# Design review: a minibinder for a Lactobacillus helveticus HTH protein

The target is the HTH cro/C1-type domain-containing protein from Lactobacillus helveticus.

Target sequence: MNIGKKLKYLRLSLGLNRKQFAHGVVNETYLAYVENEEGKIRAKDLIAILNQNHLSIIAFLADFGNIQSDSFFMRIKQMMLFLIKMYKNCSN

Starting binder sequence: MSFEELEELLDALEEVAKKKIKNPKKREKMLEFIELQKQINRAANDPDDEASVEELIEIMKRIHELMEEVEEEE

Here is the predicted structure of the unmutated complex.
Amino acid sequence: MNIGKKLKYLRLSLGLNRKQFAHGVVNETYLAYVENEEGKIRAKDLIAILNQNHLSIIAFLADFGNIQSDSFFMRIKQMMLFLIKMYKNCSN
Amino acid sequence: MSFEELEELLDALEEVAKKKIKNPKKREKMLEFIELQKQINRAANDPDDEASVEELIEIMKRIHELMEEVEEEE
């Protein structure tokens, strides 16, 4: 499944037209190009569209990276907390 | 947390990792992990960043590898 086809699938599963799904992040003509695999989407525009529709970028991309999204997110949080605790112990 | 505040935090964590992680292999991988977090923050929030979705996927894959490699250093 390609990026554009997954976006189209998610949009249709929510019952939304392209204008509604895009939330003004990109115009609907451009979203149509991306969905039809005729154009690429910038990472920031993808993230913004997904956020506006309350969808997880990690869950969206995990299949393309062959990554289990739930465990990936938890491990990132654990590593960040480890570093933050180390930082707090070093603060004077 | 703003983009700038997150960048400042990541800079501070980078300095702590340099000073406090004694295992040089673990330190190098944690520094790379922090750098990749900065790249994700820029991809999401920096208006001048031109990252592609494919580049973001490769960043996620590298983070996944690093987390396994760091655990092996324990």

All structures and binding effects described here are predicted by computation, and none has been measured.

## 1. I21F

The starting binder is the first template, meaning the best design so far, on which changes are made and judged. Its loop residue I21 rests against target M86. With phenylalanine here, predicted affinity is essentially unchanged, so the template keeps I21.

The ring reaches target F82 and L83 as well as M86, but binder M30 loses F82. The larger side chain may simply trade one hydrophobic contact for another.

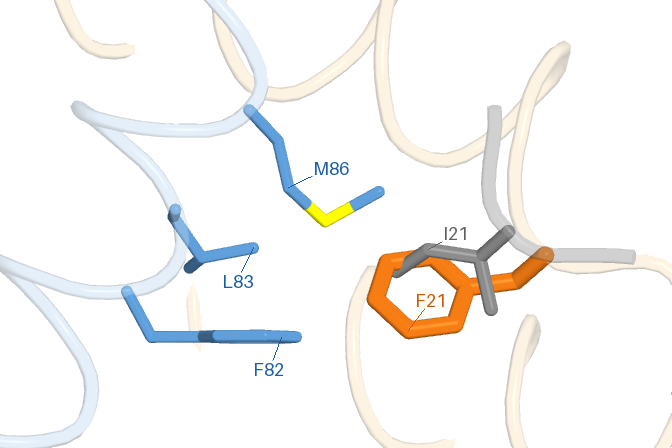
I21F beside target F82, L83 and M86, with the old side chain in gray, the new one in orange and target residues in blue. Dashes in these pictures mark polar contacts in a single prediction; the description keeps to bonds found in a majority of the models.

## 2. A51D+S52F

In the binder loop before helix 3, A51 forms a backbone-to-backbone hydrogen bond with target A43, which binder S52 only grazes. The calculation strongly disfavors the pair, and it is dropped.

No reliable bound arrangement emerges, so there are no new contacts to read. A charge or a bulky ring could obstruct the close approach of the two backbones, but either change might be responsible.

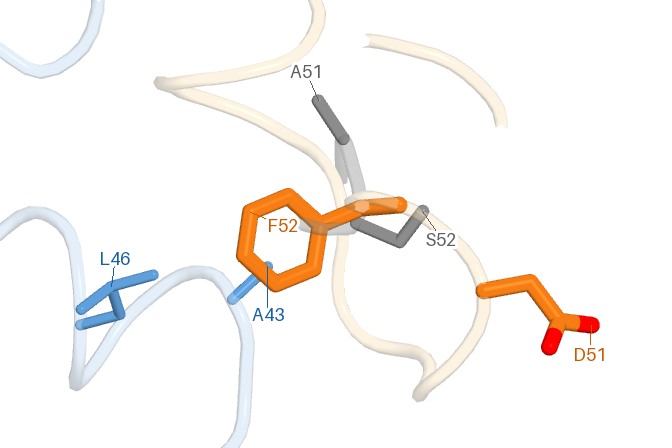
A51D+S52F, shown with target A43 and L46.

## 3. F33H+H64K

F33, on binder helix 2, lies against target M79, M80 and L83, while H64 on helix 3 meets target I67 and F72. This design comes out far behind in the prediction, and the template stands.

The binder cannot be placed with confidence. Both changes put more polar side chains against hydrophobic surface, a plausible cost that cannot be divided between them.

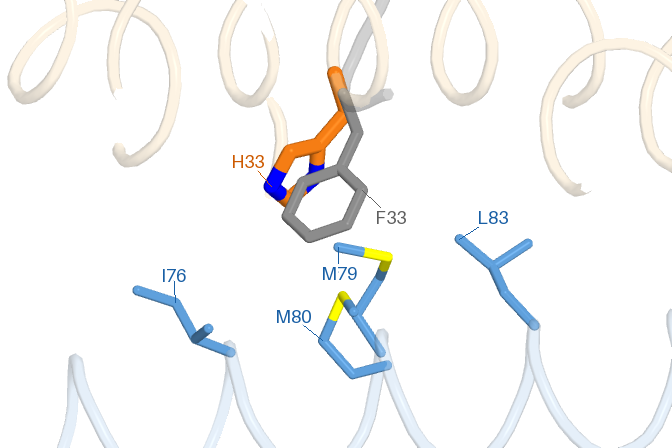
F33H, shown with target I76, M79, M80 and L83.

## 4. K26L

K26, on binder helix 2, brushes target F82. Leucine is predicted to diminish binding, so lysine stays.

L26 finds no consistent partner on the target. The change may leave a hydrophobic group exposed where a charge was comfortable, though such a marginal contact explains little.

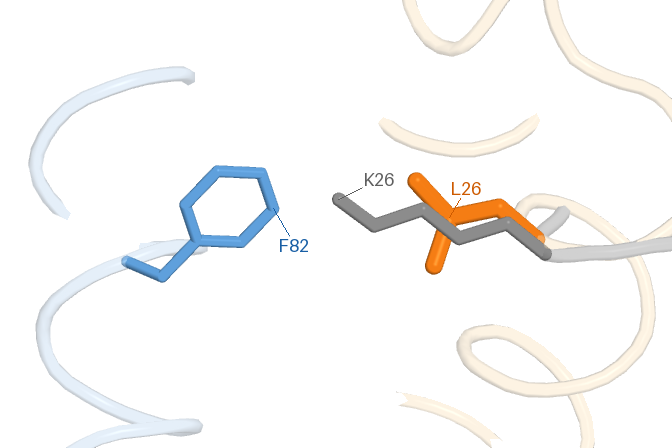
K26L, shown with target F82.

## 5. M67F

M67, on binder helix 3, sits among target F72, R75, I76 and M79 and has a backbone hydrogen bond with R75. Predicted affinity increases with phenylalanine, and this design becomes the template.

F67 keeps the same partners and the hydrogen bond. Nearby, binder M60 gains target I67, while binder I63 loses target I76. A rigid aromatic ring probably fills this largely hydrophobic site more fully than flexible methionine does.

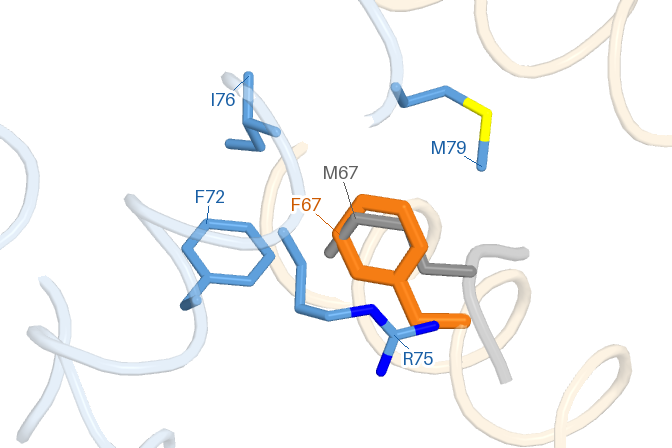
M67F, shown with target F72, R75, I76 and M79.

## 6. E54D+F67M

On binder helix 3, E54 lightly touches target K40, and F67 contacts target F72, R75, I76 and M79. Shortening the acid and restoring methionine is disfavored by the calculation, so neither change is kept.

D54 has no stable target contact. M67 retains the ring's neighbors but lacks the backbone hydrogen bond with target R75. The result agrees with the preference for phenylalanine in design 5, although E54D may contribute.

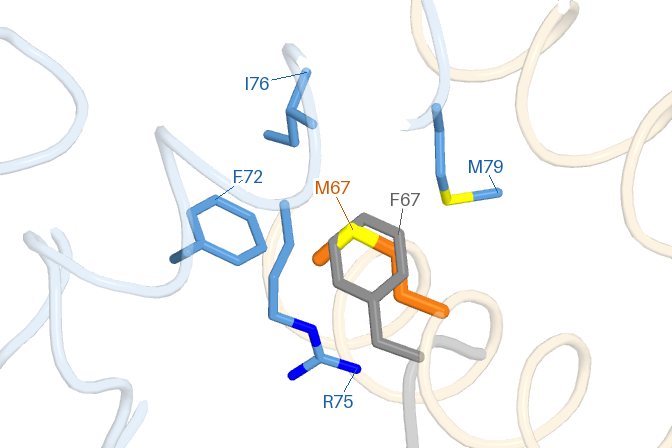
F67M, shown with target F72, R75, I76 and M79.

## 7. I63T

I63, on binder helix 3, leans on target F72. Threonine comes out about level in the prediction and is not adopted.

T63 still meets F72, with no shifts elsewhere. Its branched shape apparently preserves enough of the contact despite its smaller size and polar hydroxyl.

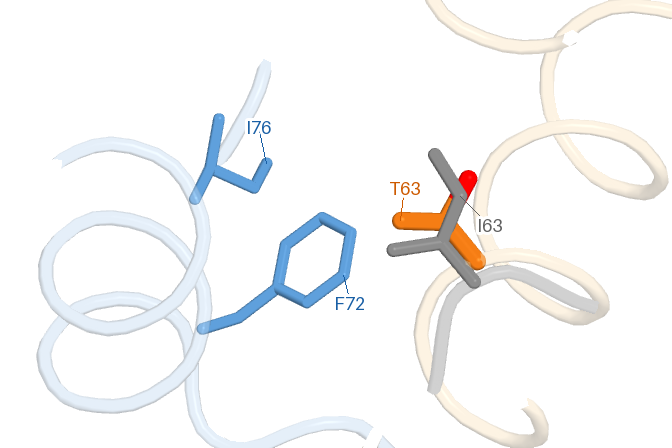
I63T, shown with target F72 and I76.

## 8. E71M

Near the end of binder helix 3, E71 lies along target R75 and forms a salt bridge with it. The calculation has no clear preference between glutamate and methionine, and E71 remains.

M71 instead meets target M79 and F82, and contacts shift elsewhere, with binder P47 replacing D46 in a backbone hydrogen bond to target K44. New hydrophobic contact may offset the lost salt bridge.

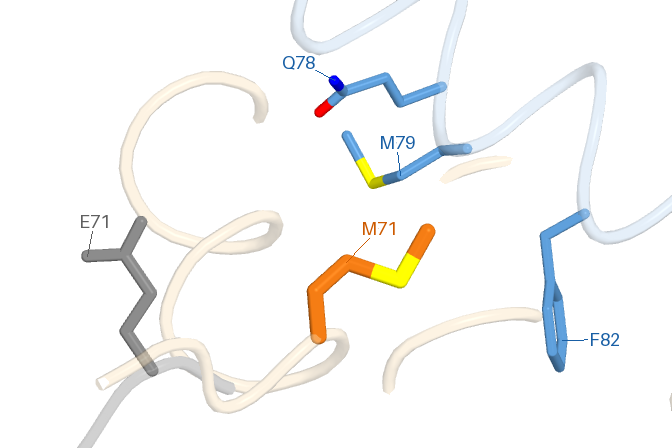
E71M with target Q78, M79 and F82, the old binder superimposed on the new pose.

## 9. L13W+E71Y

L13, on binder helix 1, nestles against target L83, I84 and Y87, while binder E71 pairs with target R75. Predicted affinity decreases sharply with the two aromatic replacements, and both are discarded.

W13 contacts target M80, L83 and I84 but not Y87. Y71 gives up the salt bridge and only skims target Q78. Binder L56, M60 and F67 also lose target I47, I67 and F72, respectively. The added bulk may disturb how the whole binder sits, though neither change is tested alone.

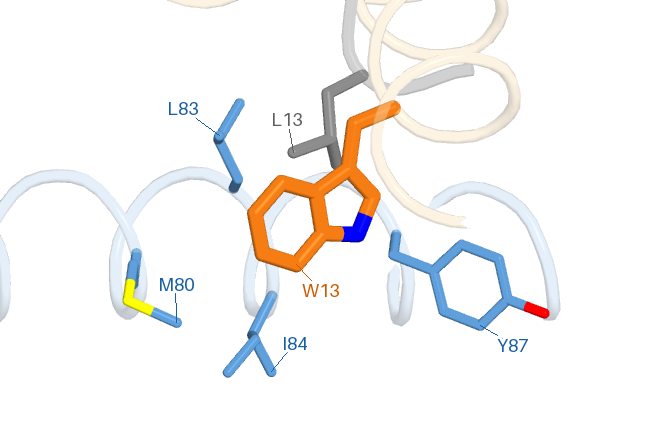
L13W, shown with target M80, L83, I84 and Y87.

## 10. H64N+E68D

On binder helix 3, H64 touches target I67 and F72, and E68 has no regular target partner. Together the changes are predicted to boost binding, and they join F67 in the template.

N64 keeps the histidine's partners, and D68 forms a salt bridge with target R75. Binder V70 gains target M79, while binder E71 keeps its salt bridge but no longer lies closely along R75. The shorter acid may position its charge better, but the benefit could also come from asparagine.

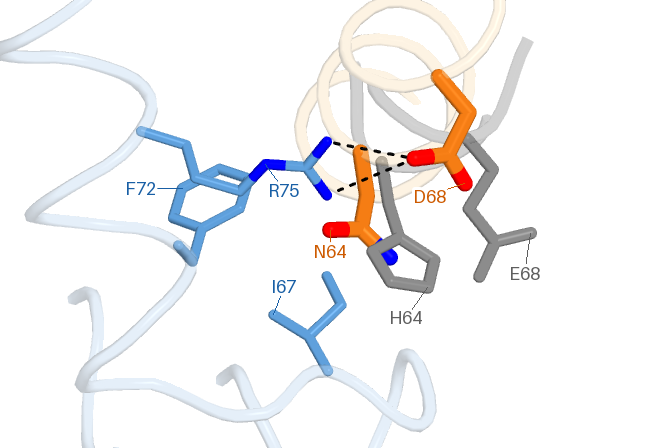
H64N+E68D, shown with target I67, F72 and R75.

## 11. V16L

V16, on binder helix 1, fits against target M86 and Y87. Leucine puts the design far behind in the prediction, so valine is retained.

L16 additionally reaches target C90, yet binder L13, K20 and V70 lose target I84, M86 and M79, respectively. The longer side chain likely acts as a wedge, extending its own reach at the expense of other packing.

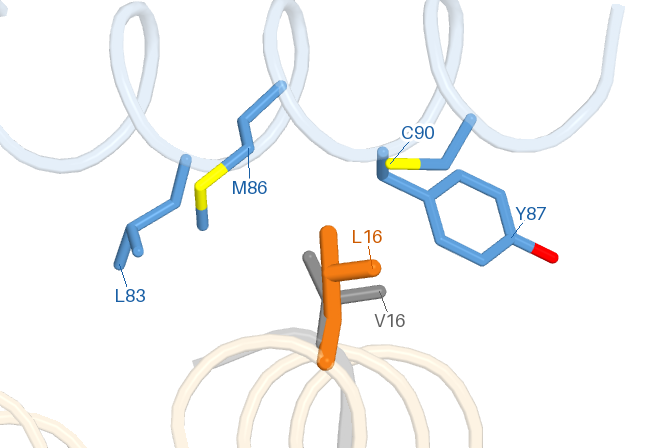
V16L, shown with target L83, M86, Y87 and C90.

## 12. V16L+Q37V

Binder V16 contacts target M86 and Y87, and Q37 on binder helix 2 just reaches target I76. This combination is heavily disfavored by the calculation and is set aside.

L16 again adds target C90 while binder L13 and K20 lose target I84 and M86. V37 makes no lasting contact, and binder A44 loses target I47. Since V16L alone causes a large predicted loss, this design says little about Q37V.

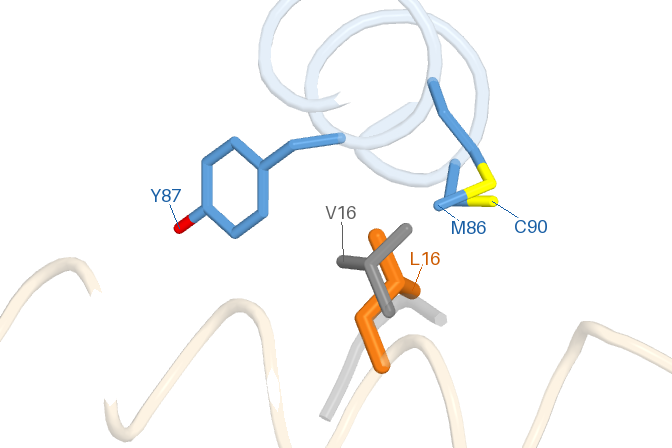
V16L, shown with target M86, Y87 and C90.

## 13. I21V

Binder I21 touches target M86 from the loop after helix 1. Trimming it to valine is predicted to diminish binding greatly, and the template is unchanged.

V21 still meets M86, but binder M30 loses target L83 and binder V70 loses target M79. Because phenylalanine is tolerated here, the position may need a minimum of hydrophobic bulk to support the surrounding packing.

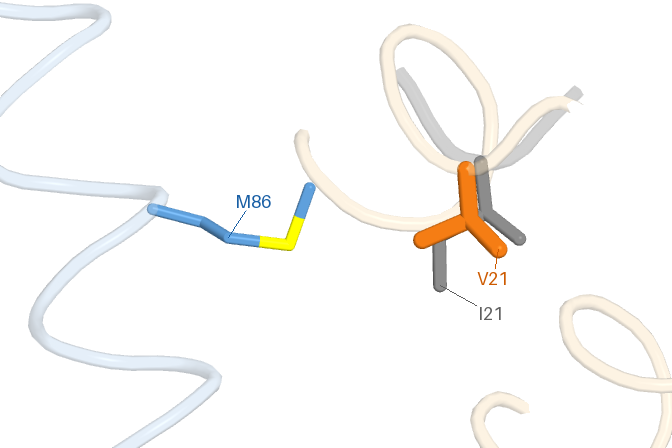
I21V, shown with target M86.

## 14. L6F+D49S

L6, on binder helix 1, has no persistent target contact, and binder loop residue D49 grazes target K44. Predicted affinity holds roughly steady, and neither change is carried forward.

F6 reaches target M80, and S49 lightly touches target R42 and K44. Binder I63 regains target I76, but binder D46 loses its backbone hydrogen bond to K44. These gains and losses may cancel.

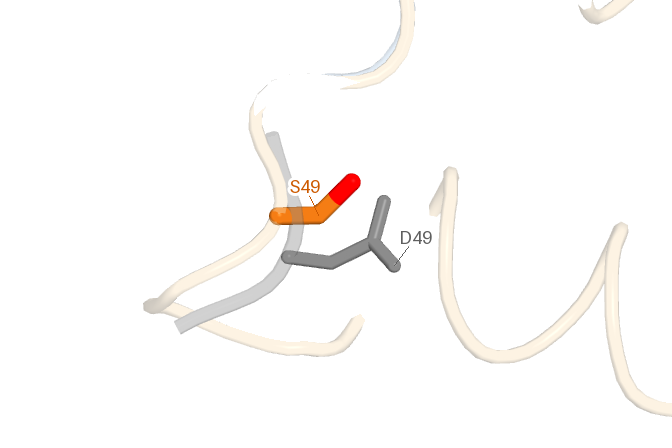
D49S, with no target residue near enough to be drawn.

## 15. F33H+N64K

In the current template, F33 lies against target I76, M79, M80 and L83, and N64 meets target I67 and F72. A large decrease in predicted affinity follows, so both residues stay as they are.

H33 retains only M79, whereas K64 keeps the asparagine's partners. Binder L13, A44 and F67 lose target I84, I47 and M79, respectively. This suggests that histidine covers the hydrophobic patch poorly, but as in design 3, a cost from lysine cannot be excluded.

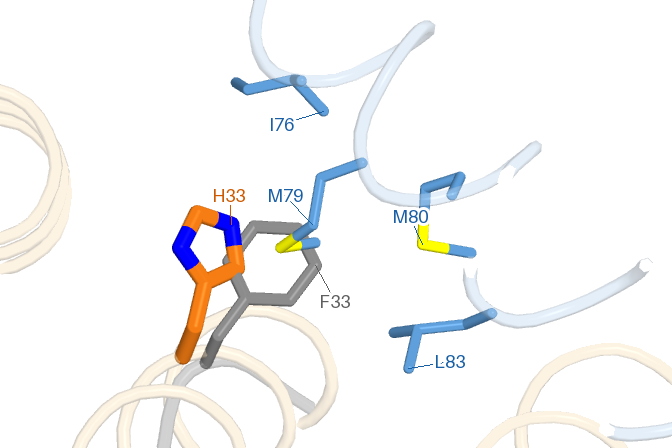
F33H, shown with target I76, M79, M80 and L83.

## 16. Q37V

Binder Q37, in glancing contact with target I76, is now changed alone. Valine comes out behind in the prediction and is not kept.

V37 has no consistent target partner, although binder I63 picks up I76. Valine's shorter reach, lack of polar groups or lower helix propensity could matter; the contacts do not settle the reason.

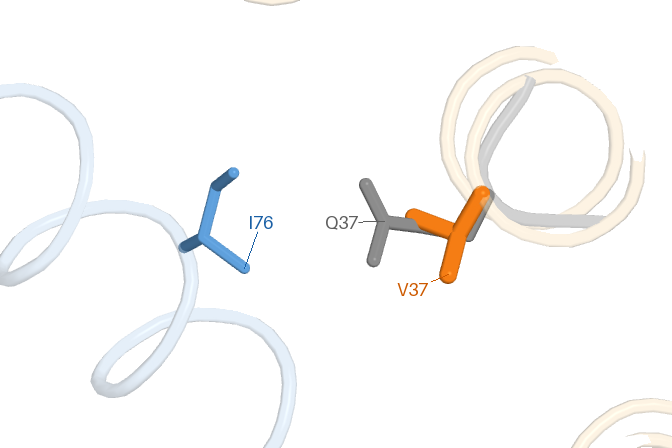
Q37V, shown with target I76.

## 17. K19R+D48N

K19, on binder helix 1, makes no sustained target contact, and binder loop residue D48 brushes target K44. The calculation neither favors nor disfavors the pair, so the template stands.

R19 just reaches target C90, and N48 remains in light contact with K44. Both positions seem too peripheral for these conservative changes to matter much.

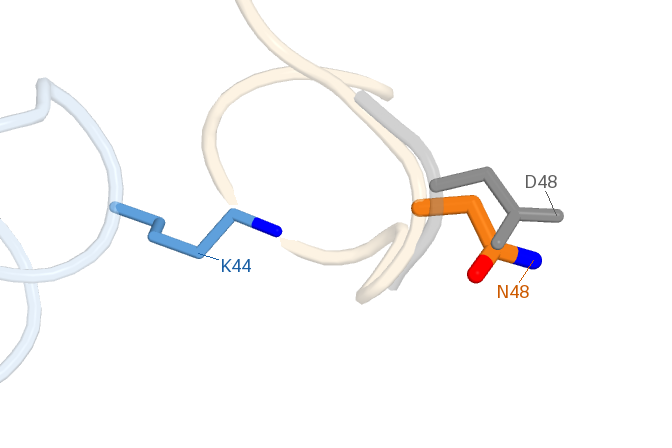
D48N, shown with target K44.

## The final design and what the target wants

The best design overall is design 10, which carries H64N+M67F+E68D relative to the starting binder. It comes out far ahead of the start in the prediction, with a confidently modelled interface.

Final binder sequence: MSFEELEELLDALEEVAKKKIKNPKKREKMLEFIELQKQINRAANDPDDEASVEELIEIMKRINELFDEVEEEE

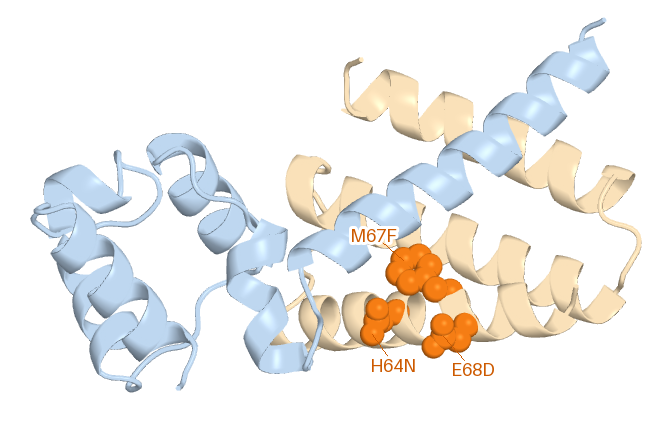
The whole final complex, with the target in pale blue, the binder in pale orange and the side chains changed by H64N+M67F+E68D as orange spheres.

The predictions favor a broad, closely fitted hydrophobic face. Binder L13, V16, I21, M30 and F33 cover the target's helical surface from I76 to Y87. On helix 3, binder V53, L56, I57 and M60 cover a patch that includes target L46, I47, L61 and F64. Binder loop residues D46 and A51 add backbone hydrogen bonds to target K44 and A43.

The predicted gains lie around target F72 and R75. Phenylalanine is favored over methionine at binder position 67, and binder N64 and D68 are favored as a pair, with the aspartate joining binder E71 in salt bridges to R75.

Elsewhere on the binder, the calculation favors compact valine over leucine at 16, a hydrophobic side chain at least as large as isoleucine at 21, and the polar K26 and Q37 over the hydrophobic replacements tried. Threonine at 63 and methionine at 71 are tolerated without predicted gain. The predictions argue against A51D+S52F, L13W+E71Y, and F33H combined with lysine at 64, though the individual culprits are unresolved. Above all, they caution against added bulk that reaches a new target residue while loosening the packing around it.